# Mutating a Helical Minibinder Against a Bulb-Type Lectin Domain

The target is a bulb-type lectin domain-containing protein from Pentapetalae.

Target sequence: MTSPNSNLATALLLLLSFQLLSTISEGIVPSGDTFSYVNEGDFGEYIVEYDADYRTLPPFSNPFQLCFYNTTPNTFTLALRMGTVRSESLMRWVWEANRGNPVGEKATLTLGTDGNLVLADSDGRIAWQTNTANKGVVGFQVLPTGNMVLHDGTGTFIWQASIPQLILSWWVNHSELVVLVSW

Starting binder sequence: MTEEEQDDMEEFFRQMLGSMAKEYQAAVASYEANPGGPDGPVYLAQIQYTAREMEKATRAFREFMERRAQ

Here is the predicted structure of the unmutated complex.
Amino acid sequence: MTSPNSNLATALLLLLSFQLLSTISEGIVPSGDTFSYVNEGDFGEYIVEYDADYRTLPPFSNPFQLCFYNTTPNTFTLALRMGTVRSESLMRWVWEANRGNPVGEKATLTLGTDGNLVLADSDGRIAWQTNTANKGVVGFQVLPTGNMVLHDGTGTFIWQASIPQLILSWWVNHSELVVLVSW
Amino acid sequence: MTEEEQDDMEEFFRQMLGSMAKEYQAAVASYEANPGGPDGPVYLAQIQYTAREMEKATRAFREFMERRAQ
Repeated sequence: MTSPNSNLATALLLLLSFQLLSTISEGIVPSGDTFSYVNEGDFGEYIVEYDADYRTLPPFSNPFQLCFYNTTPNTFTLALRMGTVRSESLMRWVWEANRGNPVGEKATLTLGTDGNLVLADSDGRIAWQTNTANKGVVGFQVLPTGNMVLHDGTGTFIWQASIPQLILSWWVNHSELVVLVSW
Repeated sequence: MTEEEQDDMEEFFRQMLGSMAKEYQAAVASYEANPGGPDGPVYLAQIQYTAREMEKATRAFREFMERRAQ
């Protein structure tokens, strides 16, 4: 009796059927929650601790702010900034989407109804994406912890930036080493 | 830590805890407005997640303030 392989195949079919049914039943990003942000406009005020020009994007949860930033003209990184004007010694970039694959002016960050989050250069080249199309994403959020998530209709995270556990444990220990990991 | 760095860390805690409190209140209000609606499960998940993270952040803040008071 070849029951181990037959049981595995049956389990895989049931899992795949459940995943397909879940995808069909979850829905899409509502039109009012889609966005397409464009890398354009005036830079924010220069702040030496960031050592970069930057443009803020609407997604944020104080003190975390999504930005485009550059240290060389026309070579931008989509990144999450930590810090406020009242906490300058903590100002730093804590996550980057397209490390090593910069974009220029007029690059776009788009969340469409299919739930894929895409960073594209002005010529349409995809520099970075979450690969979450048709996985039941209904929304995107910067969380108060600094994590960023794409979630489904049950609130389960389909994708997350995987920003490290709360930085606070390292600061409480008065360590000279604060490890801010970009994924 | 210098006094400036301690002031900045305290402000960081206040900002982050403030954002968590606002998210928690918004999620509860959204759930209560339509508990049987299609987004109800999302708001319940946000309530649970935010409450858990607030407990961690509050503990860290209390520890920081205790060290600061010497």

The structures and binding effects described here may be plausible, but all are computed and none is measured.

## Round 1: M9V

The M9V mutation is strongly disfavored by the calculation. In the parent sequence, Met9 on the first helix rests against the target's Trp171; with valine, no reliable complex is modelled. A short, branched side chain probably cannot reach the indole ring as flexible methionine does. Met9 stays.

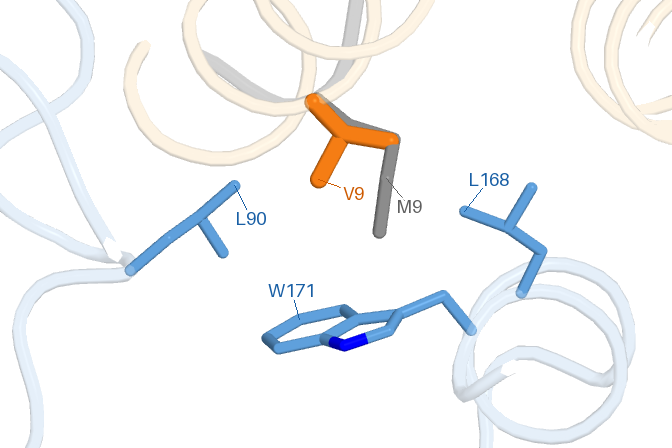
M9V laid onto the parent's pose near target Leu90, Leu168 and Trp171, with the old side chain gray, the new one orange and target residues blue. The close-ups each come from a single predicted structure, whose polar contacts are dashed; the discussion ignores those that don't recur across predictions.

## Round 2: E53N

With E53N, the design is predicted to bind far worse. Glu53, on the second helix, lies against the target's Thr145, and the variant's placement is uncertain. Asparagine is both shorter and uncharged, so either loss could be responsible. The parent sequence is kept.

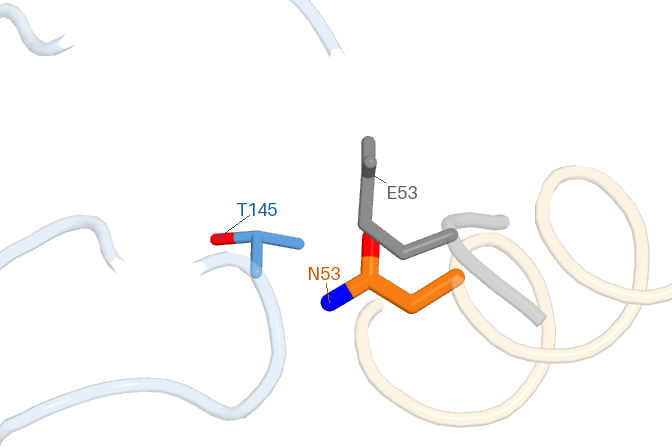
E53N superimposed on the parent's pose beside target Thr145.

## Round 3: E11Q

The E11Q variant is expected to be a weaker binder and is set aside. Glu11 on the first helix touches the target's Arg86, whereas Gln11 cannot be placed with confidence. Since glutamine is nearly the same size, the negative charge near arginine is probably what helps.

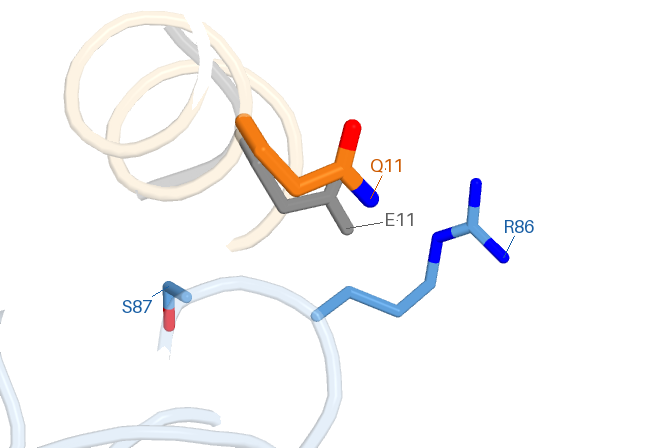
E11Q on the parent's pose, with target Arg86 and Ser87.

## Round 4: D8E

D8E is disfavored by the calculation. Asp8, on the first helix, contacts the target's Ser87 and hydrogen-bonds to both the backbone and side chain of its Ser89. Glutamate preserves the charge but yields no dependable pose, suggesting that an extra methylene misaligns these bonds. Asp8 remains.

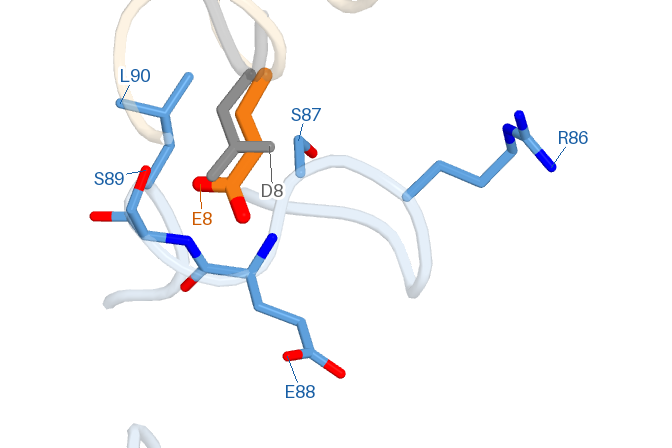
D8E overlaid on the parent's pose along target residues Arg86 to Leu90.

## Round 5: M16Y

M16Y gives a design predicted to bind much worse, and it is dropped. Met16 in the first helix meets the target's Leu168; the variant has no well-defined binding position. A rigid ring with a polar tip may fit poorly where methionine can bend around its neighbors.

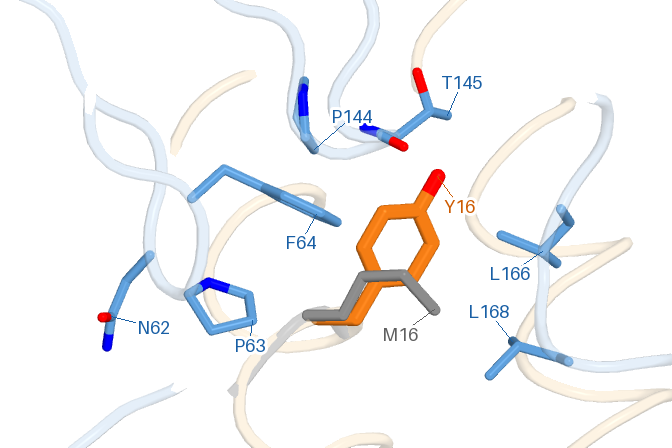
M16Y on the parent's pose, amid target residues including Phe64, Pro144 and Leu168.

## Round 6: M16T

M16T, at the same position, is heavily disfavored by the calculation. No trustworthy arrangement replaces the methionine's contact with target Leu168. Threonine is small, polar and a poor helix former. With both larger and smaller replacements rejected, the site appears to prefer a long, pliable, nonpolar chain.

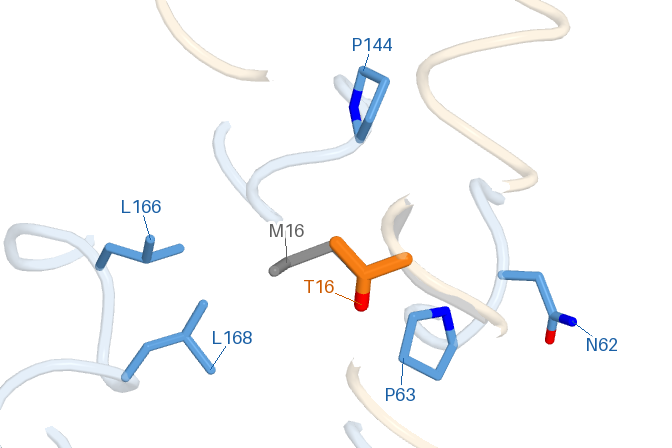
M16T laid onto the parent's pose near target Pro63, Pro144, Leu166 and Leu168.

## Round 7: M9Y and A57S

Together, M9Y and A57S are expected to make a weaker binder. In the parent sequence, Met9 leans on target Trp171, while Ala57 on the second helix only grazes target Leu168. The variant's contacts are uncertain. Tyrosine, like valine, may be the wrong shape for position 9, but the serine could also contribute. Neither is kept.

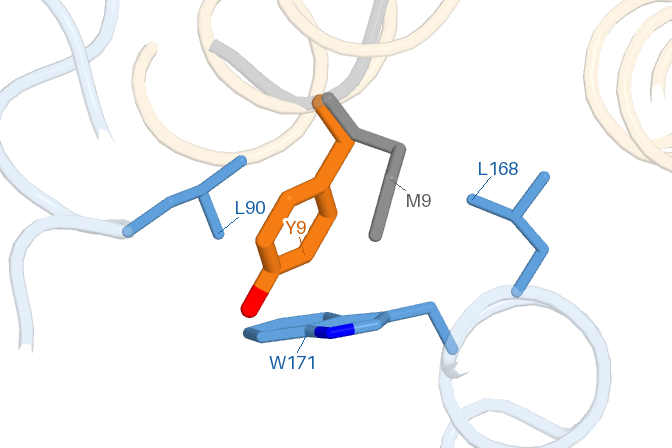
M9Y superimposed on the parent's pose, with target Leu90, Leu168 and Trp171.

## Round 8: E11S and K56E

The design carrying E11S and K56E is predicted to bind far worse and is discarded. Glu11 normally adjoins target Arg86, and Lys56 on the second helix brushes target Gln165; the variant forms no convincing complex. Losing the acid beside the arginine probably hurts, as in round 3, although the charge reversal's share cannot be separated.

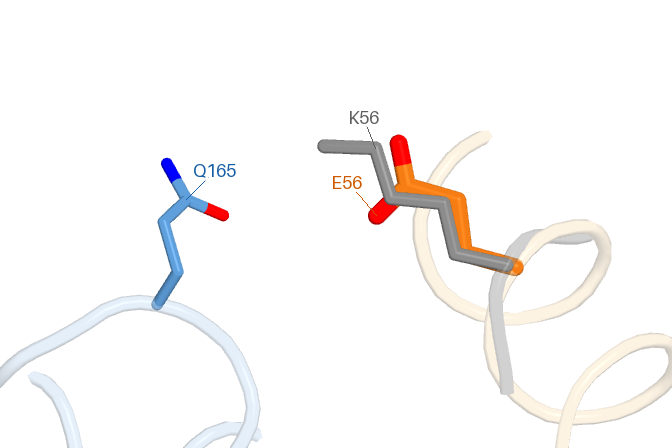
K56E on the parent's pose beside target Gln165.

## Round 9: D8N and Y49L

The calculation strongly disfavors D8N combined with Y49L. Asp8 bonds to target Ser89, and Tyr49 on the second helix lies against target Leu143 and Phe157. Neither replacement can be reliably located on the target. Asparagine may weaken the hydrogen bonds, and leucine may cover less of the hydrophobic patch, but their effects are confounded. The parent sequence stands.

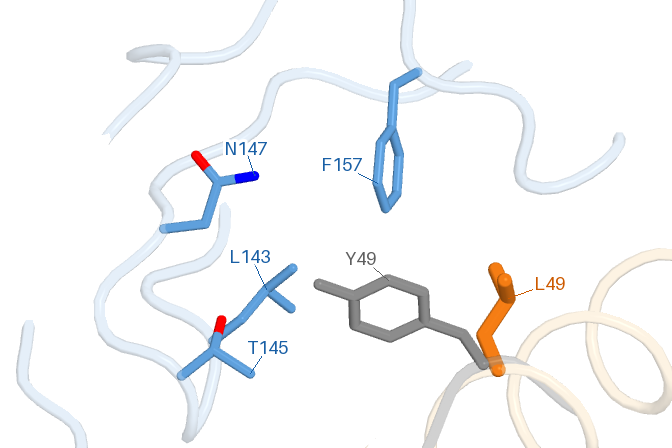
Y49L overlaid on the parent's pose, with target Leu143, Thr145, Asn147 and Phe157.

## Round 10: V42I

The V42I variant is expected to be a stronger binder and becomes the parent sequence. Val42, early in the second helix, touches target Gly153; isoleucine keeps that contact and also reaches target His151. The extra carbon seems to fill available space while preserving the branched, nonpolar character. The predicted gain comes despite a lost hydrogen bond between binder Arg67 and target His174.

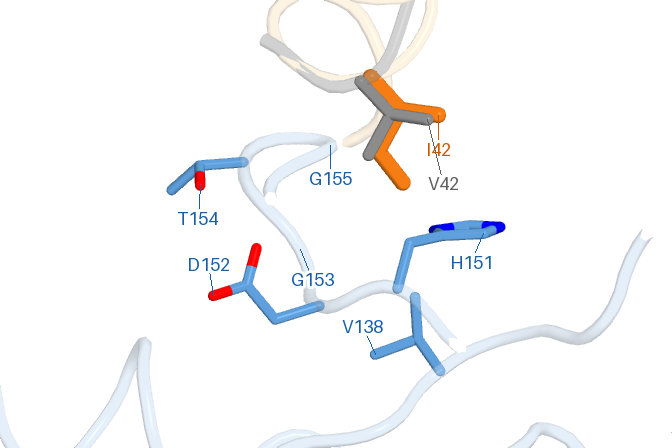
V42I with target Val138 and the stretch from His151 to Gly155.

## Round 11: A60G and F64Y

With A60G and F64Y, both late in the second helix, the design is predicted to bind worse. Ala60 skims target Val172, and glycine lightly touches both that residue and target Trp171. The binder's Phe64 has no consistent partner on the target, whereas tyrosine settles against Trp171.

That added contact does not secure an improvement. Glycine may loosen the helix, and a distant hydrogen bond from binder Gln15 to target Asn62 disappears, but neither mutation can be singled out. Both are dropped.

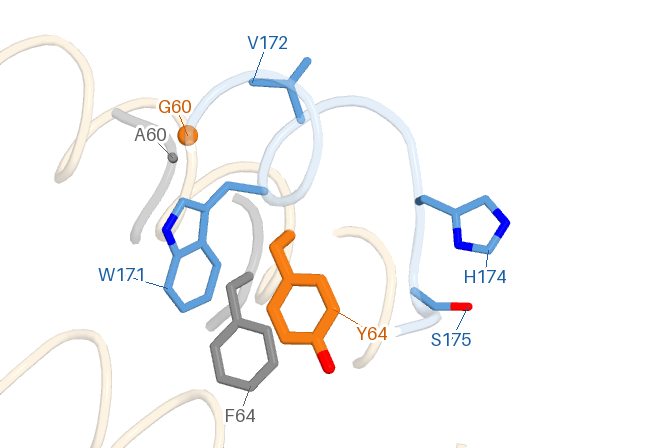
F64Y and A60G near target Trp171, Val172, His174 and Ser175.

## Round 12: S19W and R67L

Pairing S19W with R67L is sharply disfavored by the calculation. Ser19 on the first helix hydrogen-bonds to the backbone of target Asn62 and touches target Pro144, while Arg67 near the binder's end bonds to target Ser175. The variant lacks a credible pose. Tryptophan may crowd the serine's niche, and leucine's side chain cannot hydrogen-bond, so either could matter. The parent sequence is unchanged.

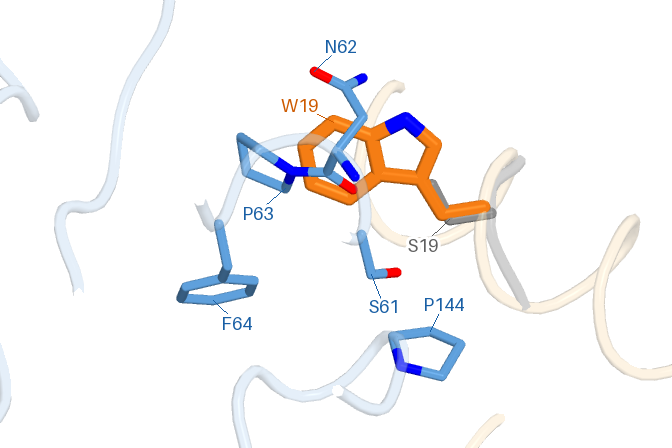
S19W on the parent's pose, with target Ser61 to Phe64 and Pro144.

## Round 13: E5Q and S19P

E5Q with S19P is expected to give a much weaker binder, and the pair is rejected. Glu5, early in the first helix, has only a marginal contact with target Ser89, whereas Ser19 bonds to the backbone of target Asn62. How the variant binds is unclear. Proline removes the hydroxyl and tends to kink helices, making it the likelier cause, though it is not tested alone.

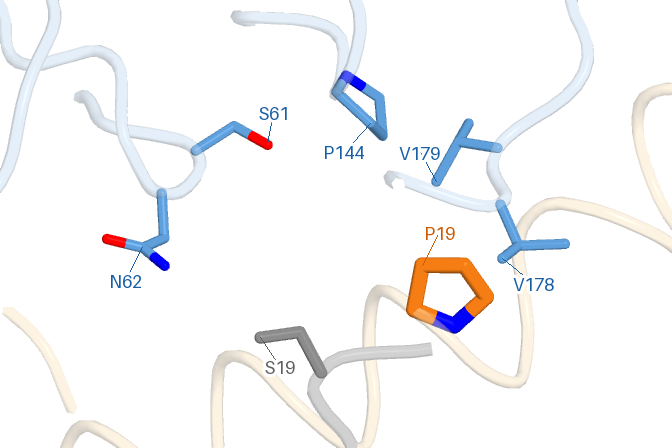
S19P with target Ser61, Asn62, Pro144, Val178 and Val179.

## Round 14: Q15V and E23S

The combination of Q15V and E23S, both on the first helix, is favored by the calculation and carried forward. Gln15 hydrogen-bonds to target Asn62; valine instead nestles against the target's Asn62, Pro63 and Thr84. Ser23 gives up glutamate's hydrogen bond to target Gln141 but stays against target Pro144. Closer packing may outweigh polar bonds for which water competes, although the gain can only be assigned to the pair.

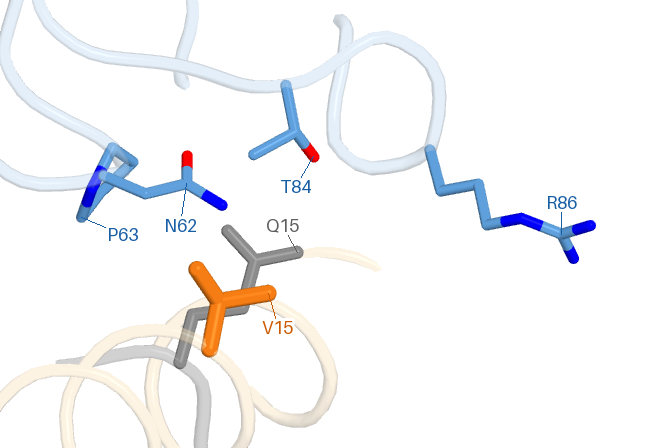
Q15V with target Asn62, Pro63, Thr84 and Arg86.

## Round 15: D39K

After D39K, the design is predicted to bind better, and the mutation is kept. Asp39, at the start of the second helix, makes no lasting contact with the target, while lysine forms a salt bridge with target Asp33. A long, positive side chain plausibly turns an unused position into a source of attraction. Binder Gln46 also regains the hydrogen bond to target Gln141 seen in the starting design.

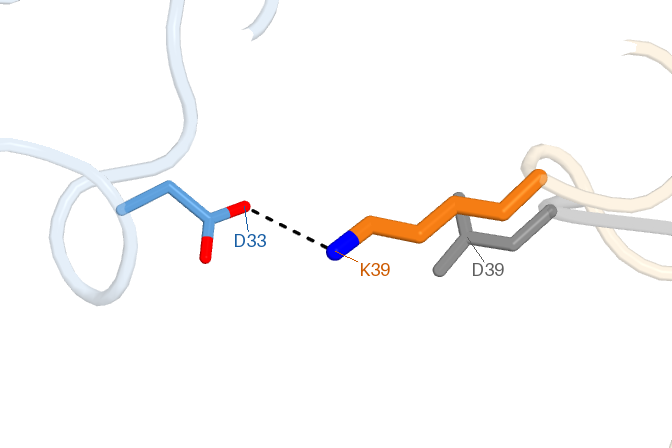
D39K with target Asp33.

## The resulting design

The best design carries Q15V, E23S, D39K and V42I. It is predicted to bind far better than the starting design, and its interface is modelled with confidence.

Final sequence: MTEEEQDDMEEFFRVMLGSMAKSYQAAVASYEANPGGPKGPIYLAQIQYTAREMEKATRAFREFMERRAQ

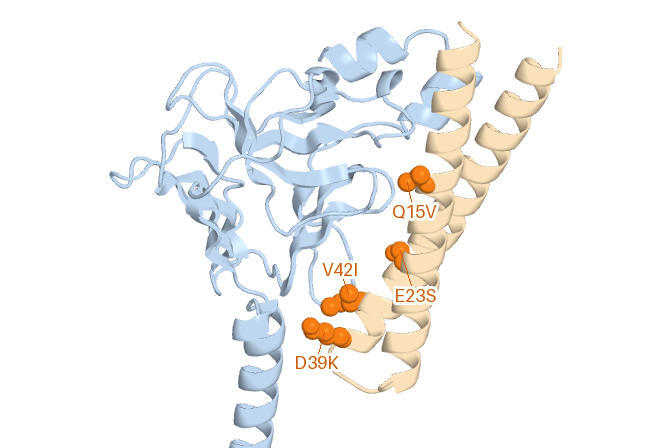
The whole final complex, with the target pale blue, the binder pale orange and side chains that differ from the start as orange spheres.

## What the predictions favor for this target

On the binder's first helix, the predictions favor flexible, nonpolar methionines: Met9 against target Leu90 and Trp171, and Met16, which in the final model meets target Phe64. Between them, the unmutated Phe12 contacts target Pro63, Phe64, Met82 and Leu90. The preferred polar groups are a short acid at position 8 for the target's Ser87 to Ser89 loop, a negative charge at 11 beside target Arg86, and probably a small hydrogen-bonding residue at 19. Compact Val15 and Ser23 are favored together.

On the second helix, the predictions favor a positive charge at 39 facing target Asp33, isoleucine at 42 reaching target His151, and glutamate at 53 against target Thr145. In the final model, Gln46 bonds to target Gln141, while Tyr49 covers target Leu143 and Phe157 and bonds to Thr145.

The calculations argue against replacing the methionines with short branched or aromatic side chains, lengthening Asp8, or exchanging Glu11 or Glu53 for neutral amides. Less certainly, since these come from paired mutations, they also discourage bulk or proline at 19, leucine at 49 and glycine at 60.